Scientist: The target is a LexA repressor DNA-binding domain-containing protein from Pseudomonas, possibly just one domain of it: MQMQTKNELTPVQAETLAFIAEYRKKNGYSATVAEMAKAADVNGNAISGRITTMIKKGAITKTPGIARSIRPVLR

The starting binder is this nanobody: DVQLVESGGGLVQPGGSLRLSCAASGFTVNDYSMGWFRQAPGKEREFIGAIRRGSGSPYYAISERGRFTISRDNSKNTLYLQMNSLRPEDTAVYYCAARPRDIIFLRYPGFWDYWGQGTLVTVSS

Predicted structure:
């Protein structure tokens, strides 16, 4: 059964969105790529690639050059 | 409702072994991702290892491989942590945690939905 379109998040991307949102709620600031990579026990390139795709899908955004700016797009 | 109750903690000498149990109620242990954490006095809660929901194999923090074994007994609805070759630095409160879906941010305690109250392990000569 196909449950996803080109704009839907994969299960891994959905879990990453949940982490981004929950981290902000608990800490009052955004997680960095490095913090996400450490939390998932993967290298930063895996997280960076996923973030890029999720931005293209419209789920999250970041402000180039600004630390801790990765955040959900409110819909 | 979901409840997790750890047991099996206590005082043990260096080099000794303990098996901790996490008895689950309100859900079937095979349907949830489950993990073990510990917290030593004055330190942050530290990830030990986890087993994902379904038929997954345990995943361990690299520093804990070889001494600790996580297992699941579906017939008793219980998660176990077997700890061998214990050292004084293993002294901590040990916690069981659970999440009703797969978890990829394993090492972040705030992403686990349910927690037990903990069981104290003291390793002292």
């Amino acid at each position: 059964m196909q449950m996803q379109t080109k704009n839907e998040l994969t299960p891994v991307q959905a879990e990453t969105l949940a982490f981004i949102a929950e981290y902000r709620k608990k800490n009052g600031y955004s997680a960095t790529v490095a913090e996400m990579a450490k939390a998932a026990d993967v290298n930063g390139n895996a997280i960076s690639g996923r973030i890029t795709t999720m931005i293209k899908k419209g789920a999250i955004t970041k402000t180039p050059g600004i630390a801790r700016s990765i955040r959900p797009v409110l819909r | 409702d979901v409840q997790l109750v750890e047991s099996g903690g206590g005082l043990v000498q260096p080099g000794g072994s303990l098996r901790l149990s996490c008895a689950a109620s309100g859900f079937t242990v095979n349907d949830y991702s489950m993990g073990w954490f510990r917290q030593a006095p004055g330190k942050e809660r530290e990830f030990i290892g986890a087993i994902r929901r379904g038929s997954g194999s345990p995943y361990y923090a690299i520093s804990e491989r070889g001494r600790f074994t996580i297992s699941r007994d579906n017939s008793k609805n219980t998660l176990y942590l077997q700890m061998n070759s214990l050292r004084p630095e293993d002294t901590a409160v040990y916690y069981c945690a659970a999440r009703p879906r797969d978890i990829i941010f394993l090492r972040y305690p705030g992403f686990w939905d349910y927690w037990g109250q903990g069981t104290l392990v003291t390793v002292s000569s």

Where do they meet?

Colleague: On a largely helical target surface, where hydrophobic Phe19, Met36, Ala39 and Ala40 lie alongside acidic Glu15 and a loop residue, Asp41. The nanobody mainly uses its CDR3 loop, including positions 99 to 111, plus Tyr59 in CDR2. Numbering is sequential, not an antibody scheme. Every structure and change in binding here is predicted rather than measured.

Scientist: What comes of the first round, with the binder swaps I104V, F105Y and Y108W?

Colleague: Predicted affinity rises sharply, making this the template, the design that further swaps build on. Tyr105 keeps the old ring's contacts, including target Phe19 and Met36, and adds hydrogen bonds to Thr16 and Arg50. Trp108 gives up a hydrogen bond to target Asn27 but extends beyond Phe19 and Tyr23 to Glu22 and Lys26. Val104 loses touch with target Val12. The aromatics plausibly help, though no swap is isolated.

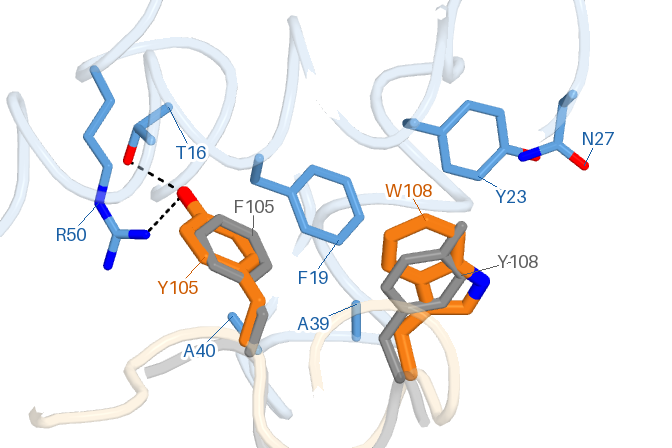
F105Y and Y108W, old side chains gray and new ones orange, with target residues including Thr16, Phe19 and Arg50 in blue. Only one of the repeated predictions is pictured each time, with dashes for its possible hydrogen bonds; only those that persist from model to model count as bonds in the text.

Scientist: What about D102W, Y105H and F111I?

Colleague: That ranks far worse than the template. The variant cannot be placed reliably, so only the old contacts offer clues. Asp102 merely grazed target Glu15, whereas Tyr105 and Phe111 both lay against Glu15 and Phe19. Shrinking those two may leave that surface poorly covered.

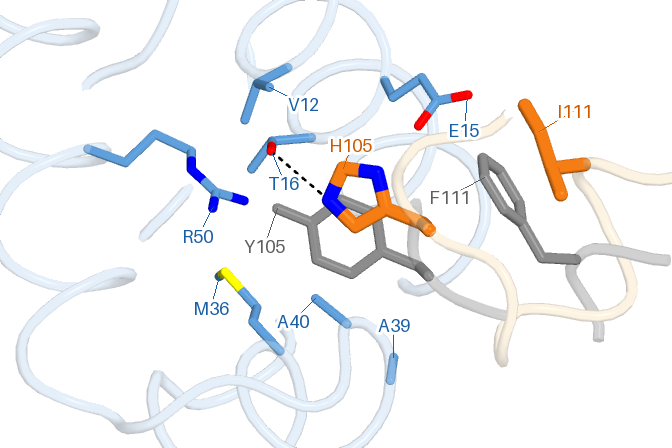
Y105H and F111I with target Glu15, Thr16, Met36 and Arg50.

Scientist: And I103R with Y105K?

Colleague: The pair is predicted to impair binding severely, leaving no dependable arrangement. Ile103 only brushed target Glu15. Lysine at 105 removes a well-surrounded ring and could bring positive charge near target Met36 and Arg50, probably an uncomfortable setting.

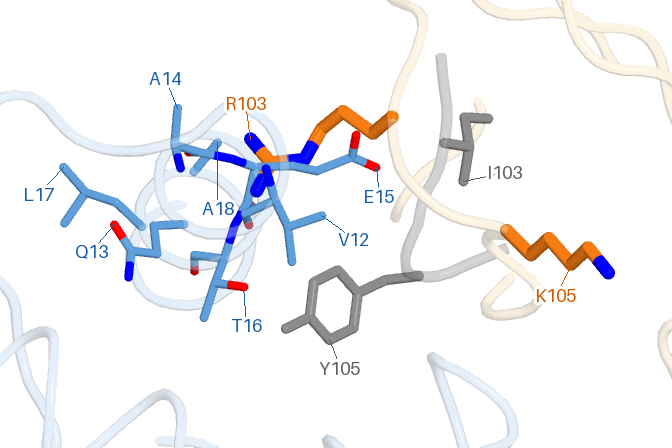
Y105K and I103R, overlaid on the earlier design's pose, with target Val12, Glu15 and Thr16.

Scientist: How do Y105F and W108Y fare?

Colleague: The modelled interaction gets weaker, so the template stays. Phe105 lacks the hydroxyl for bonding to target Thr16 and Arg50. Tyr108 regains the bond to target Asn27 but loses Glu22 and Lys26. Since Val104 is unchanged, this supports Tyr105 and Trp108 as a pair.

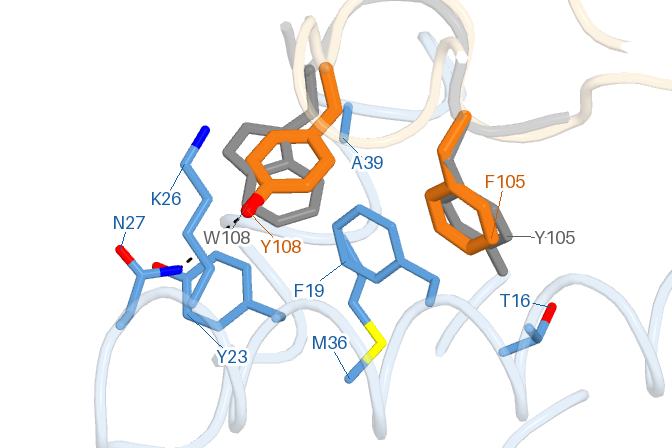
Y105F and W108Y with target Thr16, Phe19, Lys26 and Asn27.

Scientist: What happens with I103L and L106F?

Colleague: Predicted affinity rises greatly, and both swaps enter the template. Phe106 keeps the backbone hydrogen bond to target Ala39, and its larger side chain now rests against Ala40 and Asp41. Leu103 makes no lasting contact, and binder Arg107 loses its salt bridge to target Asp41. The added packing may outweigh that loss, although the swaps are not separated.

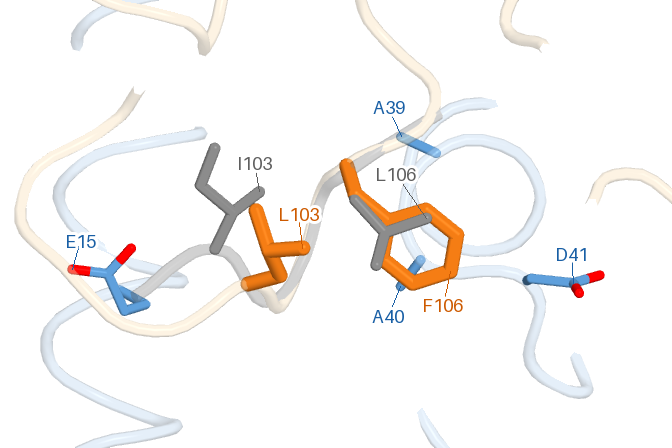
L106F and I103L with target Glu15, Ala39, Ala40 and Asp41.

Scientist: What do V104R, W108M and G110W give?

Colleague: A variant that ranks far worse, with its placement unresolved. Methionine probably cannot cover the helix as Trp108 did. Val104 sat against target Glu15, and the Gly110 backbone bonded to target Lys26, so bulky replacements might crowd those close approaches.

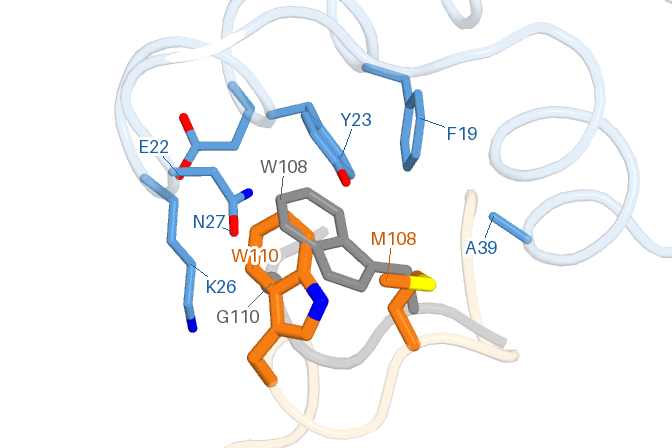
W108M and G110W with target Phe19, Glu22, Tyr23 and Lys26.

Scientist: And R107G together with W108F?

Colleague: Predicted affinity falls steeply, and no trustworthy complex emerges. Glycine removes the side chain that leaned on target Ala39 and Asp41, and its flexibility may unsettle the backbone bond to Ala39. Phenylalanine also offers less surface than tryptophan.

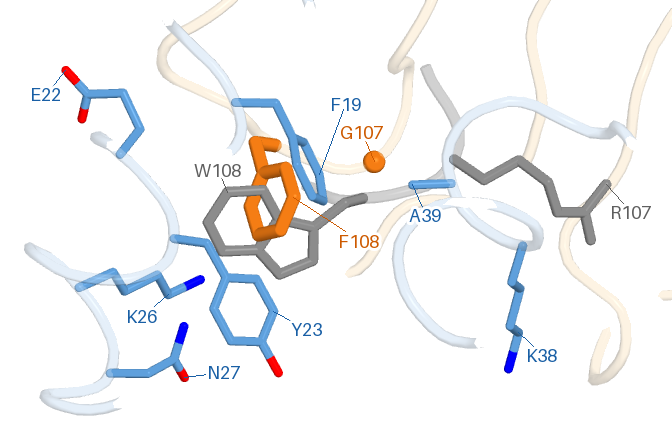
W108F and R107G with target Phe19, Tyr23, Lys38 and Ala39.

Scientist: How does the round with Y59I and Y105F go?

Colleague: The modelled interaction gets much weaker. Ile59 loses the hydrogen bond to target Asp41 and finds no steady partner. Phe105 retains most of the packing, but loses contact with target Glu15 and Ile47, as well as the bonds to Thr16 and Arg50. Both swaps remove a hydroxyl, suggesting that hydrophobic contact alone is a poor substitute.

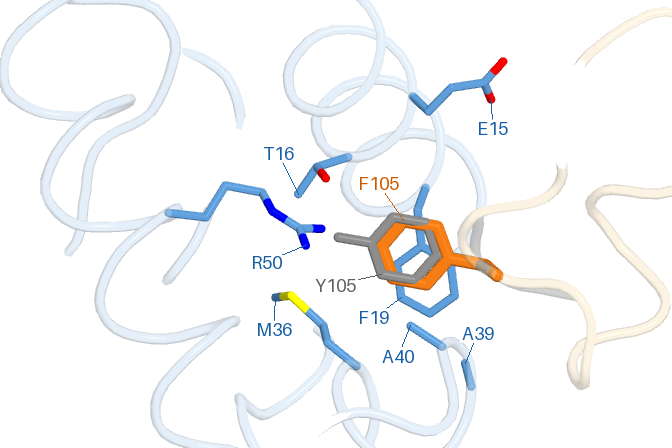
Y105F with target Glu15, Thr16, Phe19 and Arg50.

Scientist: What about Y59H and Y105K?

Colleague: They rank far worse, and the new contacts are too uncertain to read. Histidine can form hydrogen bonds, but may be too short to reach target Asp41. Lysine again sacrifices the ring at 105, a plausible cause shared with the earlier lysine variant.

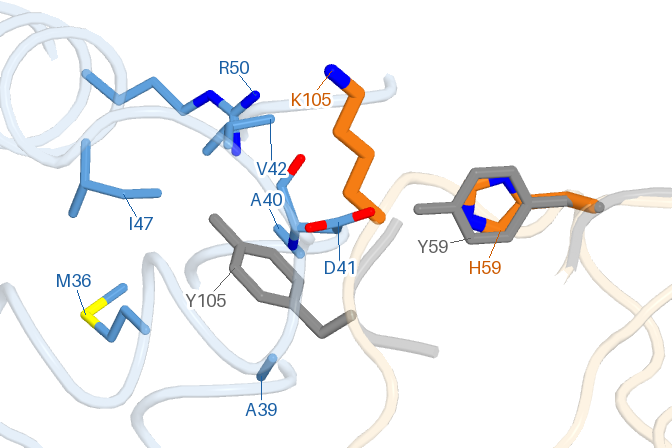
Y105K and Y59H, superimposed on the earlier design's pose, with target Met36, Asp41 and Arg50.

Scientist: Suppose the swaps are Y105S, W108Y and F111V?

Colleague: Together they are predicted to impair binding heavily. The model cannot settle on a position for the nanobody. All three original rings touched target Phe19 and each replacement is smaller, so the aromatic cluster around it probably loosens.

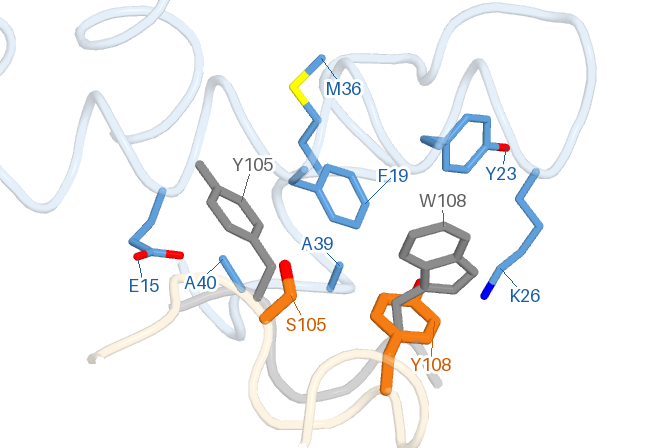
Y105S and W108Y with target Phe19, Tyr23 and Met36.

Scientist: Where do Y59F, R107E and W108Y land?

Colleague: They rank far worse, with no reliable geometry. Phe59 lacks the hydroxyl that bonded to target Asp41, and Glu107 would put negative charge beside that same acid, likely repelling it. The smaller ring at 108 could add to the cost.

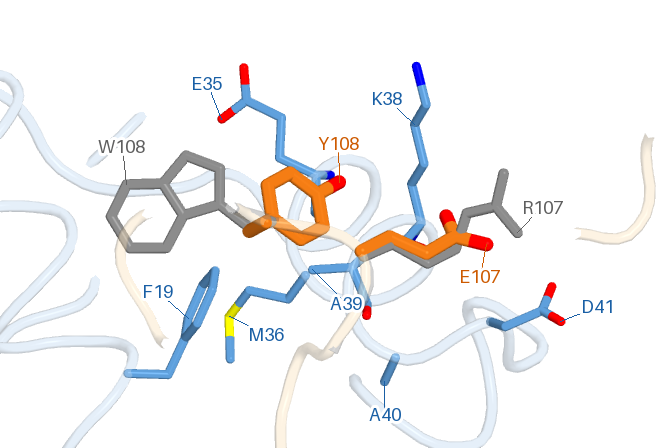
W108Y and R107E, laid over the earlier design's pose, with target Phe19, Ala39 and Asp41.

Scientist: What do Y105F and W108Y do on the present template?

Colleague: Predicted affinity falls a long way. As before, position 105 loses its bonds to target Thr16 and Arg50, while 108 trades target Glu22 and Lys26 for a bond to Asn27. That bond appears insufficient compensation in either background. The contacts do not clearly explain the larger penalty here.

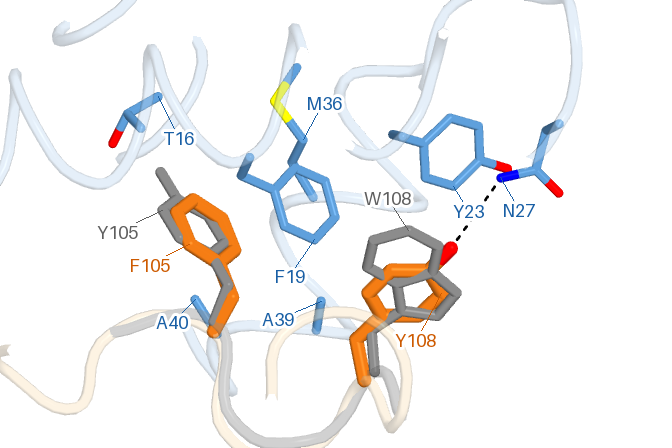
Y105F and W108Y with target Thr16, Phe19, Tyr23 and Asn27.

Scientist: And V104H with R107A?

Colleague: The modelled interaction becomes far weaker. His104 does gain hydrogen bonds to target Glu15 and contact with Val12, and binder Trp108 reaches target Ala39. However, binder Arg99 loses its salt bridge to Glu15, and Ala107 keeps its backbone bond but no longer reaches target Asp41. Histidine may compete with Arg99 for the same acid, so a new bond can come at an existing one's expense.

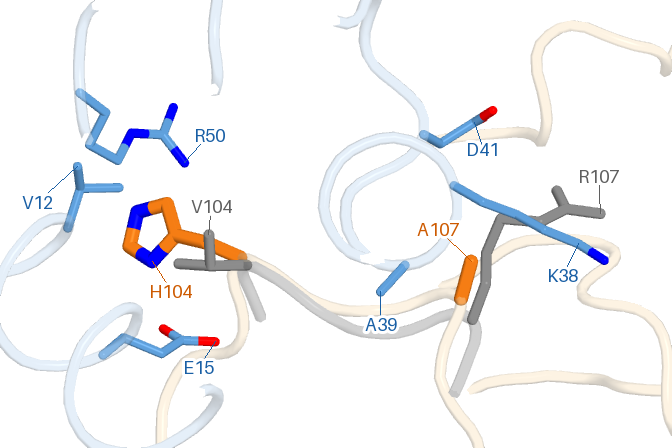
V104H and R107A with target Val12, Glu15, Ala39 and Asp41.

Scientist: What follows from R101Y and L103I?

Colleague: They are predicted to improve binding, and this becomes the template. Tyr101 stays against target Glu15 without the salt bridge arginine made, while the restored Ile103 just skims that residue. The contacts do not explain the gain, but this particular salt bridge seems dispensable.

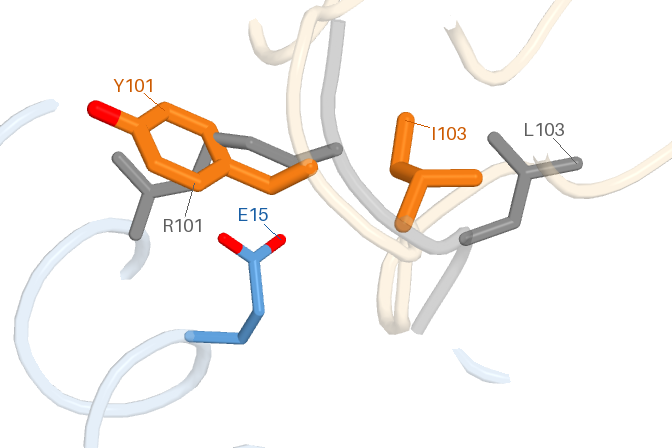
R101Y and L103I with target Glu15.

Scientist: How about R99F and F106N?

Colleague: Predicted affinity falls sharply, and the bound arrangement is uncertain. Phe99 cannot form the salt bridge to target Glu15, and small, polar Asn106 is unlikely to replace a ring lying across target Ala40 and Asp41. Either loss could matter.

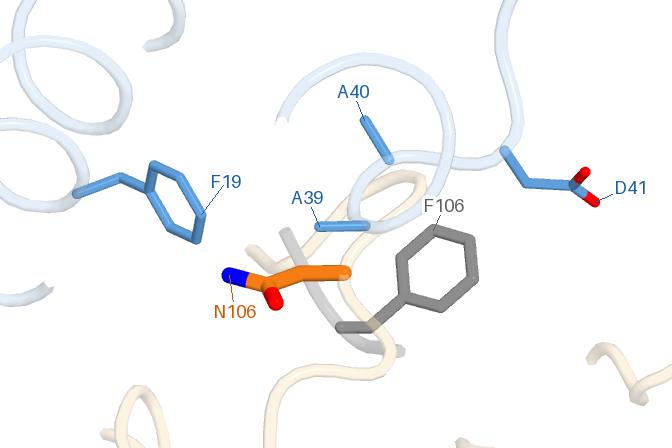
F106N, overlaid on the earlier design's pose, with target Phe19, Ala39, Ala40 and Asp41.

Scientist: And Y59M with R107Q?

Colleague: That ranks worse, so neither swap is kept. Gln107 preserves the backbone bond to target Ala39 and adds a hydrogen bond to the backbone of Lys38. Yet both swapped positions let go of target Asp41, which probably costs more than the new bond supplies.

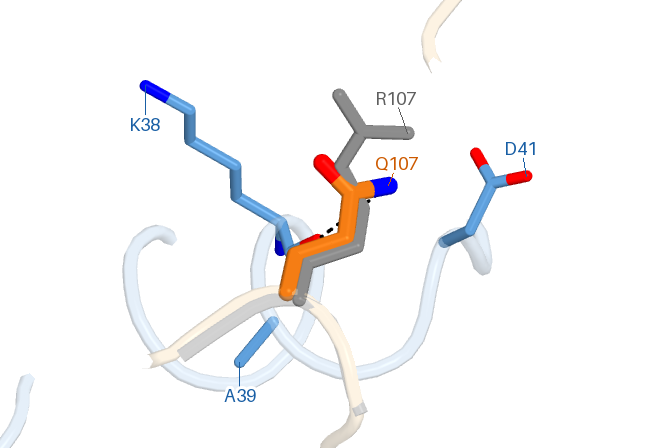
R107Q with target Lys38, Ala39 and Asp41.

Scientist: Which design ranks best overall?

Colleague: The template from round fourteen, which ranks far better than the start and has a confidently predicted interface. It carries R101Y, I104V, F105Y, L106F and Y108W, with position 103 back at isoleucine.

Its sequence is: DVQLVESGGGLVQPGGSLRLSCAASGFTVNDYSMGWFRQAPGKEREFIGAIRRGSGSPYYAISERGRFTISRDNSKNTLYLQMNSLRPEDTAVYYCAARPYDIVYFRWPGFWDYWGQGTLVTVSS

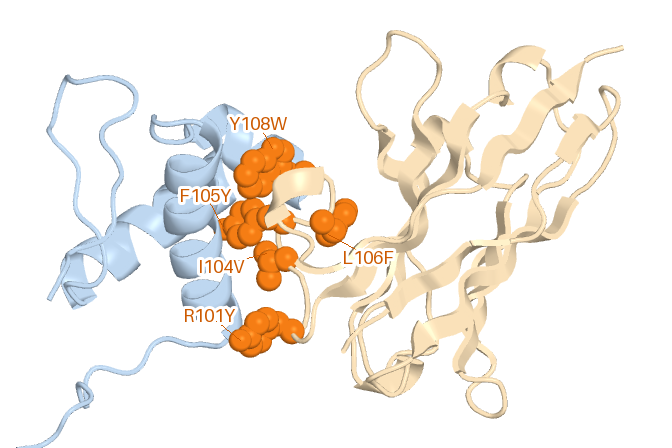
The whole final complex, target pale blue and binder pale orange, with side chains that differ from the start as orange spheres.

Scientist: So what does this target want from a binder?

Colleague: The predictions favor an aromatic CDR3 with well-placed polar groups. Tyrosine suits 105, with its ring against target Phe19 and Met36 and hydrogen bonds to Thr16 and Arg50. Broad Trp108 covers target Phe19, Glu22, Tyr23 and Lys26, Phe111 joins the cluster around Phe19, and Phe106 extends the packing to target Ala40 and Asp41.

Around those rings, they favor partners for the target's acids: Arg99 for Glu15, and Tyr59 and Arg107 for Asp41. Compact Val104 and Gly110 fit this arrangement, as do backbone bonds from 106 and 107 to target Ala39 and from 110 to target Lys26.

Because the swaps come in groups, each individual preference is an inference. Taken together, the predictions argue against shrinking the central aromatics, dropping the hydroxyls at 59 and 105, putting charge at 105 or an acid at 107, and adding bulk at 104 or 110.